Biochemist: The target is a bacterial TIGR04076 family protein.

Its sequence is: MYLSAKTLKIRVYDIKGNCPIYKLNQIFYVKNGYILESDINLCMHSLASIMPYYIALSRGIDPRELNIGDKNNQAYVQCLDPCDKTKGGTVTFEITIENFN

The starting binder is this nanobody: QVQLAETGGGLVQPGGARTLSCAASESIVSKFLMGWYRQAPGKPRELVAEILATGSTIYGDSLKGRFTISRDNAANTVNLQMNNLAPEDTALYYCNALDQRRGEEGYYWGQGTQVTVSS

All the structures and binding effects we discuss come from computation, not measurement.

Is S56->F in the binder's CDR2, numbering sequentially along each chain, harmful or helpful?

Structural biologist: Harmful, by prediction. S56 hydrogen-bonds to target E37. Phenylalanine replaces that hydroxyl with a bulky ring, which may not fit, though the variant has no reliable pose to confirm it. The starting design remains our baseline.

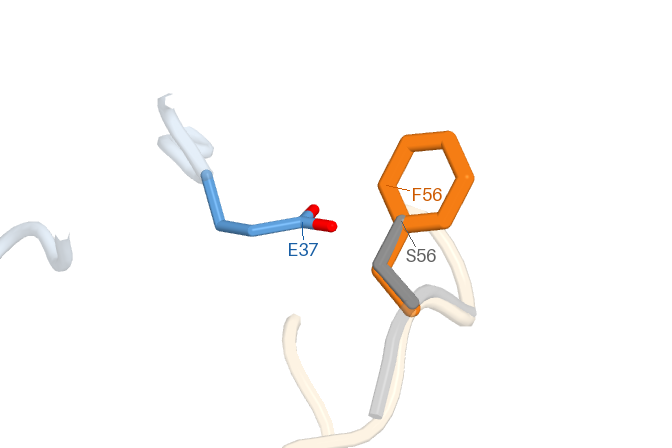
S56->F beside target E37, with the old side chain gray, the new one orange and target residues blue. The close-ups each come from a single predicted structure, whose polar contacts are dashed; the text goes by what most predictions agree on, which may be fewer bonds.

Biochemist: If we introduce E104->D in CDR3, should we expect the binder to improve?

Structural biologist: No, expect no meaningful change. Both residues touch target N25 and form a backbone-to-backbone hydrogen bond with target L24, which a shorter side chain can preserve. Aspartate adds packing against L24 without evident benefit, so E104 stays.

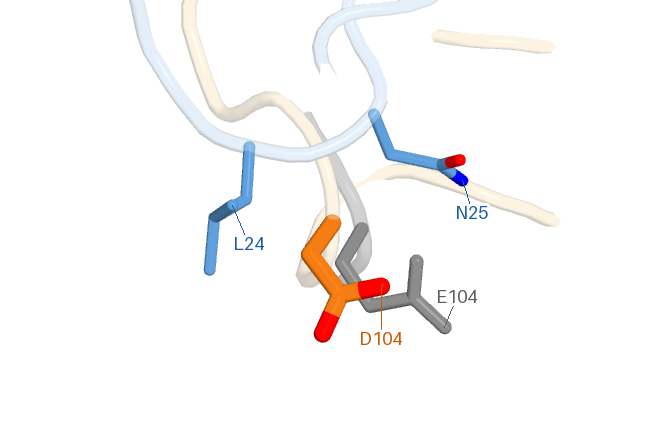
E104->D with target L24 and N25.

Biochemist: Would you classify L98->T in CDR3 as affinity-enhancing, affinity-reducing or neutral?

Structural biologist: Neutral, as modelled. L98 rests against target I27, while the smaller, more polar threonine makes no lasting contact. That hydrophobic touch seems to contribute little. The baseline keeps leucine.

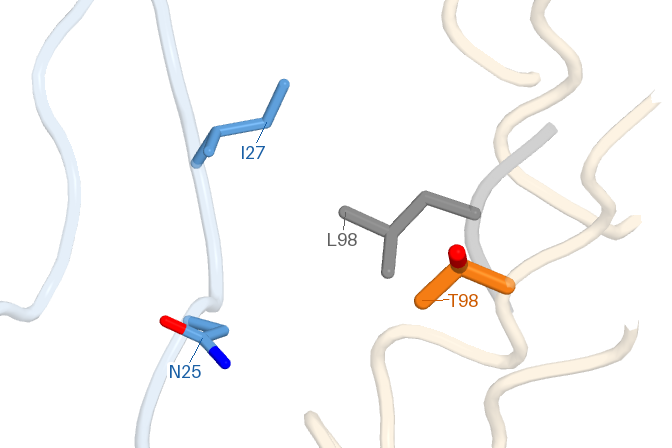
L98->T with target N25 and I27.

Biochemist: Should I expect Q100->R in CDR3 to leave binding intact, or change it?

Structural biologist: Expect a large change for the worse. Q100 hydrogen-bonds through its backbone to target Q26, also bonds to the target's I27 backbone and D39, and lies against its I40. Arginine might seem a good partner for D39, but no dependable pose emerges. It is probably too long for this polar site, and we keep glutamine.

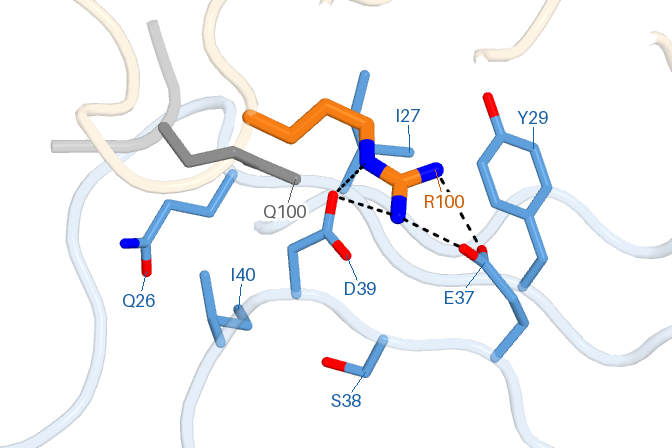
Q100->R with target Q26, I27, D39, I40 and their neighbours.

Biochemist: Is binding lower or higher after Y107->R in CDR3?

Structural biologist: Neither; predicted binding is essentially the same. Tyrosine leans on target N25, whereas arginine only grazes N25 and I27. Elsewhere, binder E50 gains a salt bridge to target K9 and CDR2 packing rearranges. The gains and losses may cancel, and the baseline stands.

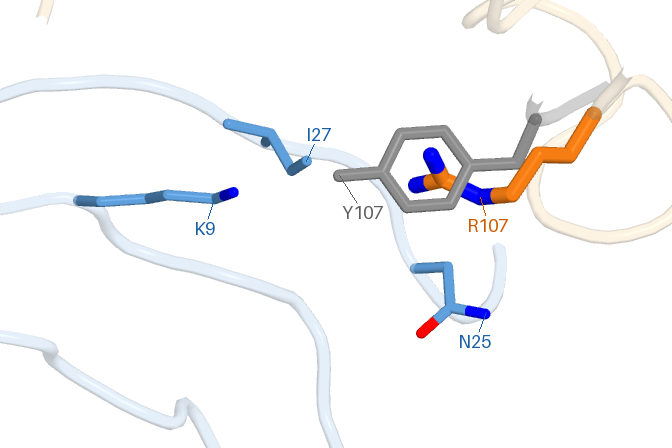
Y107->R with target K9, N25 and I27.

Biochemist: Is pairing S56->G in CDR2 with G103->E in CDR3 harmful or helpful?

Structural biologist: Neither, the predictions suggest. G56 gives up the hydrogen bond to target E37, while E103 reaches target K23, where glycine only skimmed L24 and N25. The pose shifts: binder T54 gains hydrogen bonds to target D39 as binder Q100 loses its own. The two mutations' effects cannot be separated, and neither is carried forward.

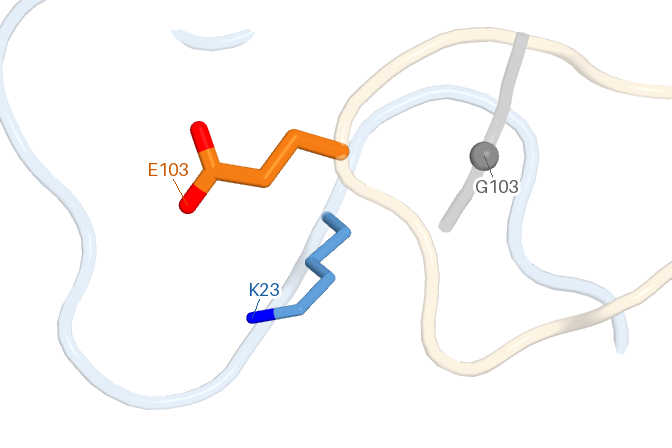
G103->E beside target K23, with the old binder laid onto the new pose.

Biochemist: If we introduce L98->P, should we expect an improvement?

Structural biologist: No, expect a steep decline, with no convincing pose. Threonine loses leucine's contact with target I27 harmlessly, so that loss is an unlikely cause. Proline restricts the backbone and removes its amide hydrogen, which may distort the base of CDR3. L98 stays.

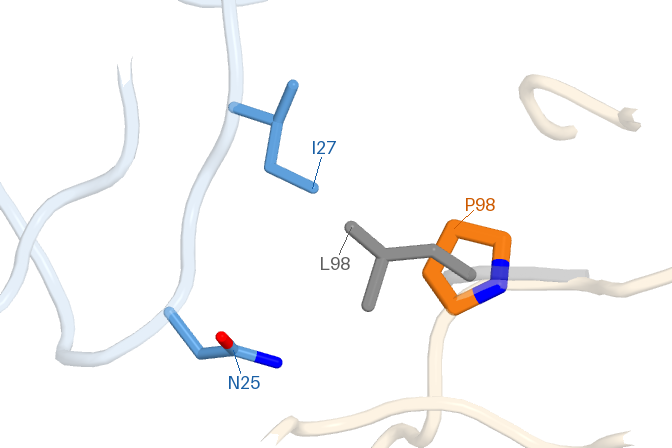
L98->P laid onto the earlier design's pose, with target N25 and I27.

Biochemist: How would you classify the effect of I58->R, in CDR2, on affinity?

Structural biologist: Strongly affinity-reducing, by prediction. I58 nestles among target T7, Y29, K31 and E37, and the arginine variant cannot be placed with confidence. Even charged residues offer nonpolar carbon surfaces, and this patch seems to suit a compact hydrophobic group better than a long, charged one. We retain isoleucine.

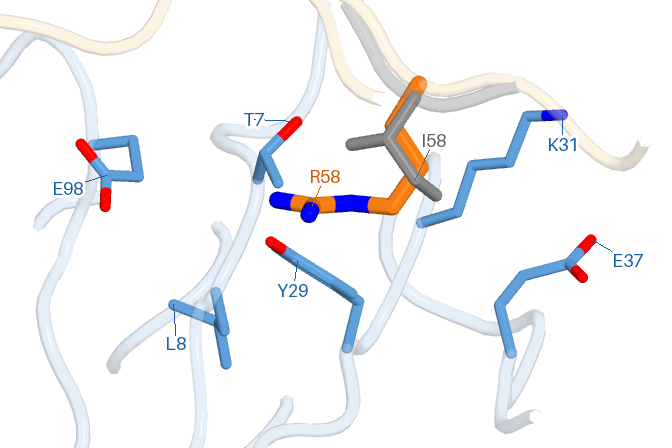
I58->R laid onto the earlier design's pose, with target residues including T7, Y29, K31 and E37.

Biochemist: Should I expect Q100->N together with G103->P to leave binding intact, or change it?

Structural biologist: Expect a change for the better. N100 preserves glutamine's hydrogen bonds to target Q26, I27 and D39 with a shorter amide. P103 sits against target K23, N25 and Q26, where glycine made little contact, and may also stiffen the loop. Binder R101 and Y107 gain hydrogen bonds to target K23 and K9, respectively, while binder A53 and E104 lose theirs. Neither mutation can take the credit alone, and both enter the baseline.

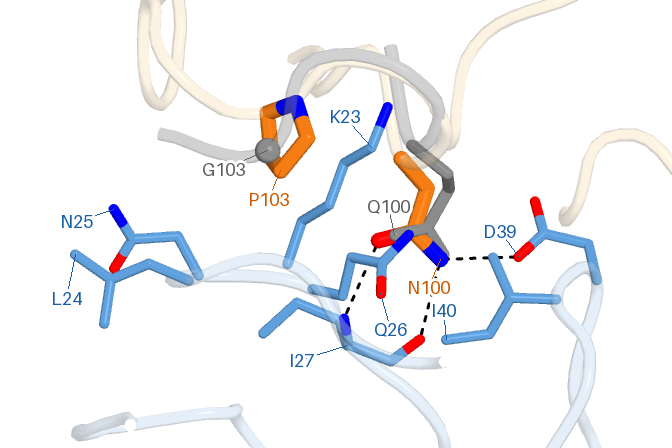
Q100->N and G103->P with target K23 through I27, D39 and I40.

Biochemist: Against that baseline, is binding lower or higher after I58->V?

Structural biologist: Lower, as computed. Valine still meets target T7 and Y29 but no longer reaches K31 and E37, and the binder's framework loses hydrogen bonds to target N99. Being hydrophobic is apparently not enough without the size to span the patch. I58 stays.

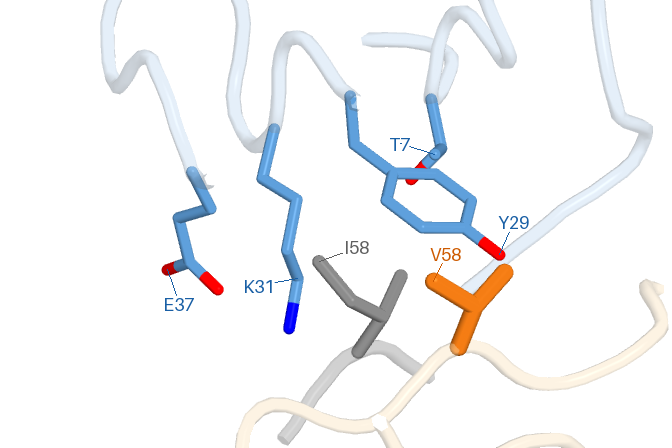
I58->V with target T7, Y29, K31 and E37.

Biochemist: Is S56->A harmful or helpful?

Structural biologist: Helpful, according to the prediction, and it joins the baseline. Serine's hydrogen bond to target E37 disappears and alanine only brushes that residue, so the contacts do not explain the gain. The bond looks dispensable, which points to bulk as phenylalanine's likelier problem.

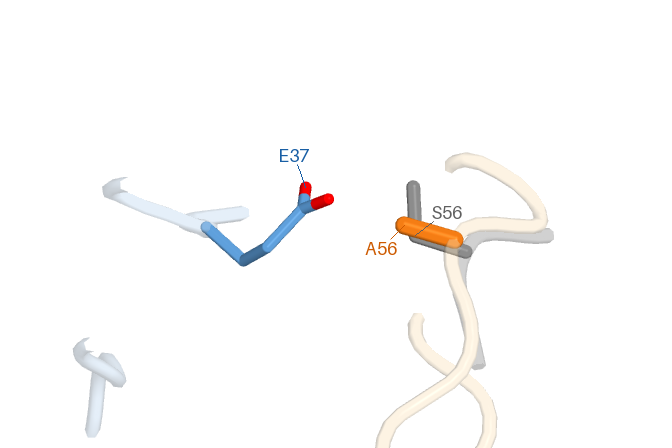
S56->A with target E37.

Biochemist: If we introduce E50->W and A56->V, both in CDR2, should the binder improve?

Structural biologist: No, expect it to do far worse. In the baseline, E50 lies against target Y29 and A56 hardly meets target E37; with both enlarged, no trustworthy pose remains. Crowding is plausible, but either mutation could be responsible. Both are dropped.

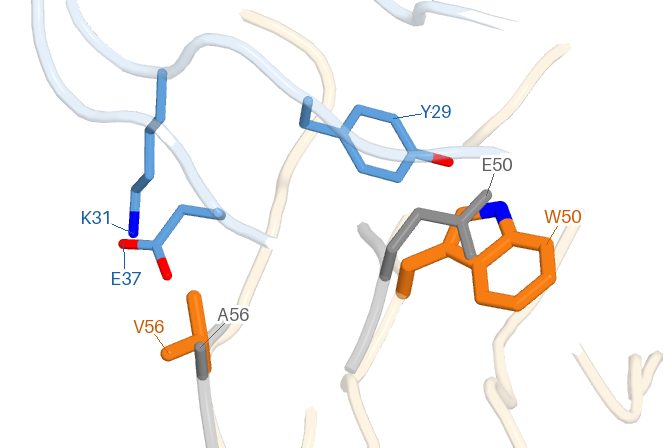
E50->W and A56->V with target Y29, K31 and E37.

Biochemist: Classify N100->L for me: affinity-enhancing, affinity-reducing or neutral?

Structural biologist: Affinity-reducing, by a large predicted margin. Leucine keeps the backbone hydrogen bond to target Q26 and the packing on I40, but loses the bonds to I27 and D39. Binder L33 also loses its packing, though CDR2 gains backbone bonds to target D39. Since leucine is roughly asparagine's shape, the missing amide is the likely cause. N100 stays.

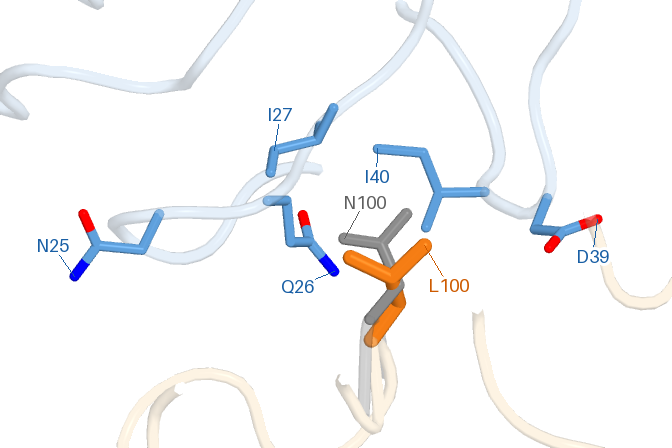
N100->L with target N25, Q26, I27, D39 and I40.

Biochemist: Should Y107->F leave binding intact, or change it?

Structural biologist: It is predicted to leave it intact. Removing the hydroxyl costs the hydrogen bond to target K9, and the ring settles against target I27. That bond seems optional, or the packing compensates. The baseline keeps tyrosine.

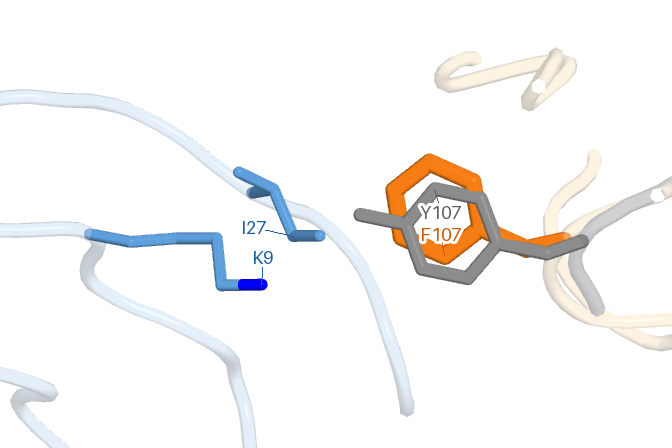
Y107->F with target K9 and I27.

Biochemist: Is binding lower or higher after L52->M in CDR2?

Structural biologist: Lower, as modelled. Both side chains contact target Y29, E37, S38 and D39, so those contacts give no clear reason. Binder E50 does lose its packing on target Y29, and flexible methionine may fit less snugly than branched leucine. We keep L52.

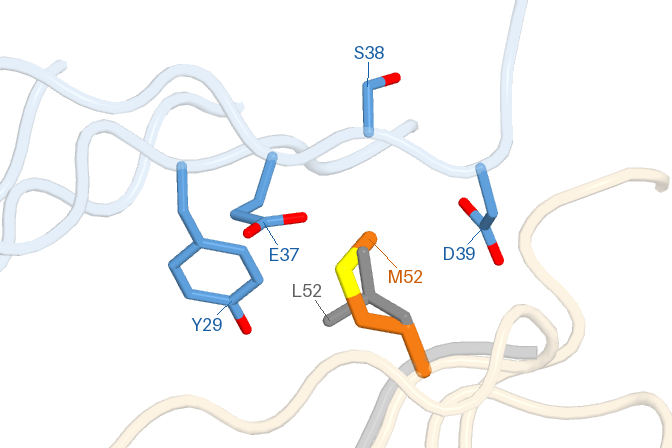
L52->M with target Y29, E37, S38 and D39.

Biochemist: Is E50->I harmful or helpful?

Structural biologist: Helpful, the computation suggests, and it enters the baseline. Both residues press against target Y29, but isoleucine offers the ring a nonpolar surface without the cost of partly burying a charge, and with less bulk than tryptophan. That may explain a gain that comes even though binder Y37 and E46 lose their hydrogen bonds to target K9 and N99.

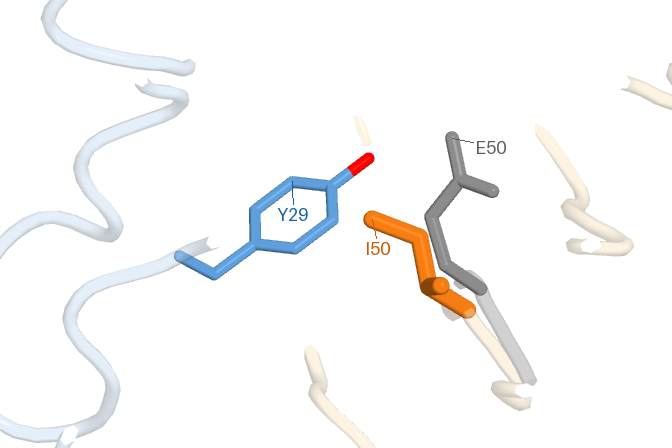
E50->I with target Y29.

Biochemist: If we introduce A56->R and I58->K, should we expect an improvement?

Structural biologist: No, expect a sharp decline. A56 only skirts target E37, while I58 covers target T7, Y29, K31 and E37. Two long, positive side chains yield no credible pose, despite the nearby glutamate. This echoes I58->R, although the blame cannot be divided here. Neither is kept.

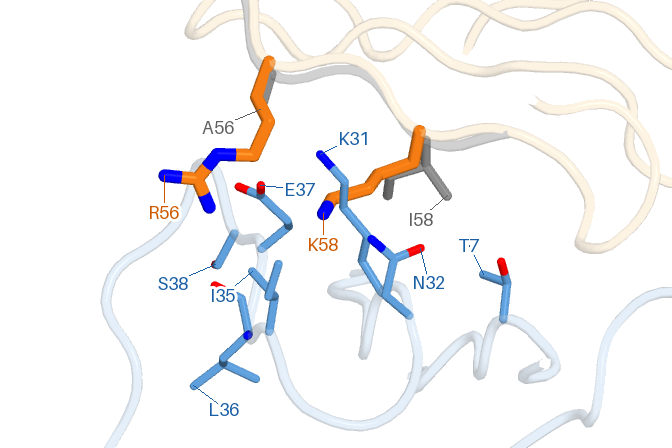
A56->R and I58->K laid onto the earlier design's pose, with target residues including T7, K31 and E37.

Biochemist: Which design comes out best overall?

Structural biologist: The one carrying E50->I, S56->A, Q100->N and G103->P. It is predicted to be far better than the start, with a confidently modelled interface.

Its sequence is: QVQLAETGGGLVQPGGARTLSCAASESIVSKFLMGWYRQAPGKPRELVAIILATGATIYGDSLKGRFTISRDNAANTVNLQMNNLAPEDTALYYCNALDNRRPEEGYYWGQGTQVTVSS

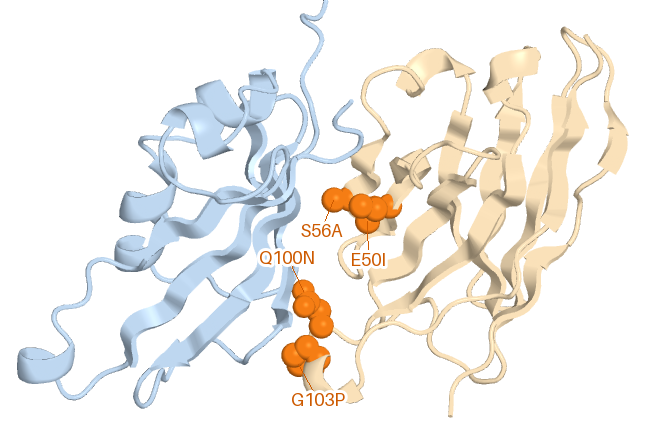
The whole final complex, with the target pale blue, the binder pale orange and side chains that differ from the start as orange spheres.

Biochemist: What does this target want from a binder?

Structural biologist: In CDR2, the predictions favor branched hydrophobic side chains: I50 against target Y29, L52 along target E37 to D39, and I58 across target T7, Y29, K31 and E37. Fit matters, since even methionine at 52 or valine at 58 falls short. Binder position 56 does best with a small alanine.

In CDR3, they favor an amide at 100 that can hydrogen-bond to the target's I27 backbone and D39. The best combination tried is N100 with P103, whose ring meets target K23, N25 and Q26. Framework residues L47 and D61 add contacts, including a salt bridge from D61 to target K6, but their importance is untested.

Binder positions 98, 104 and 107 tolerate some substitution without improving. The predictions argue against proline at 98, arginine or leucine at 100, bulk at 56 and long, positive side chains at 58. A nearby acidic residue on this target is not reason enough to add a positive charge.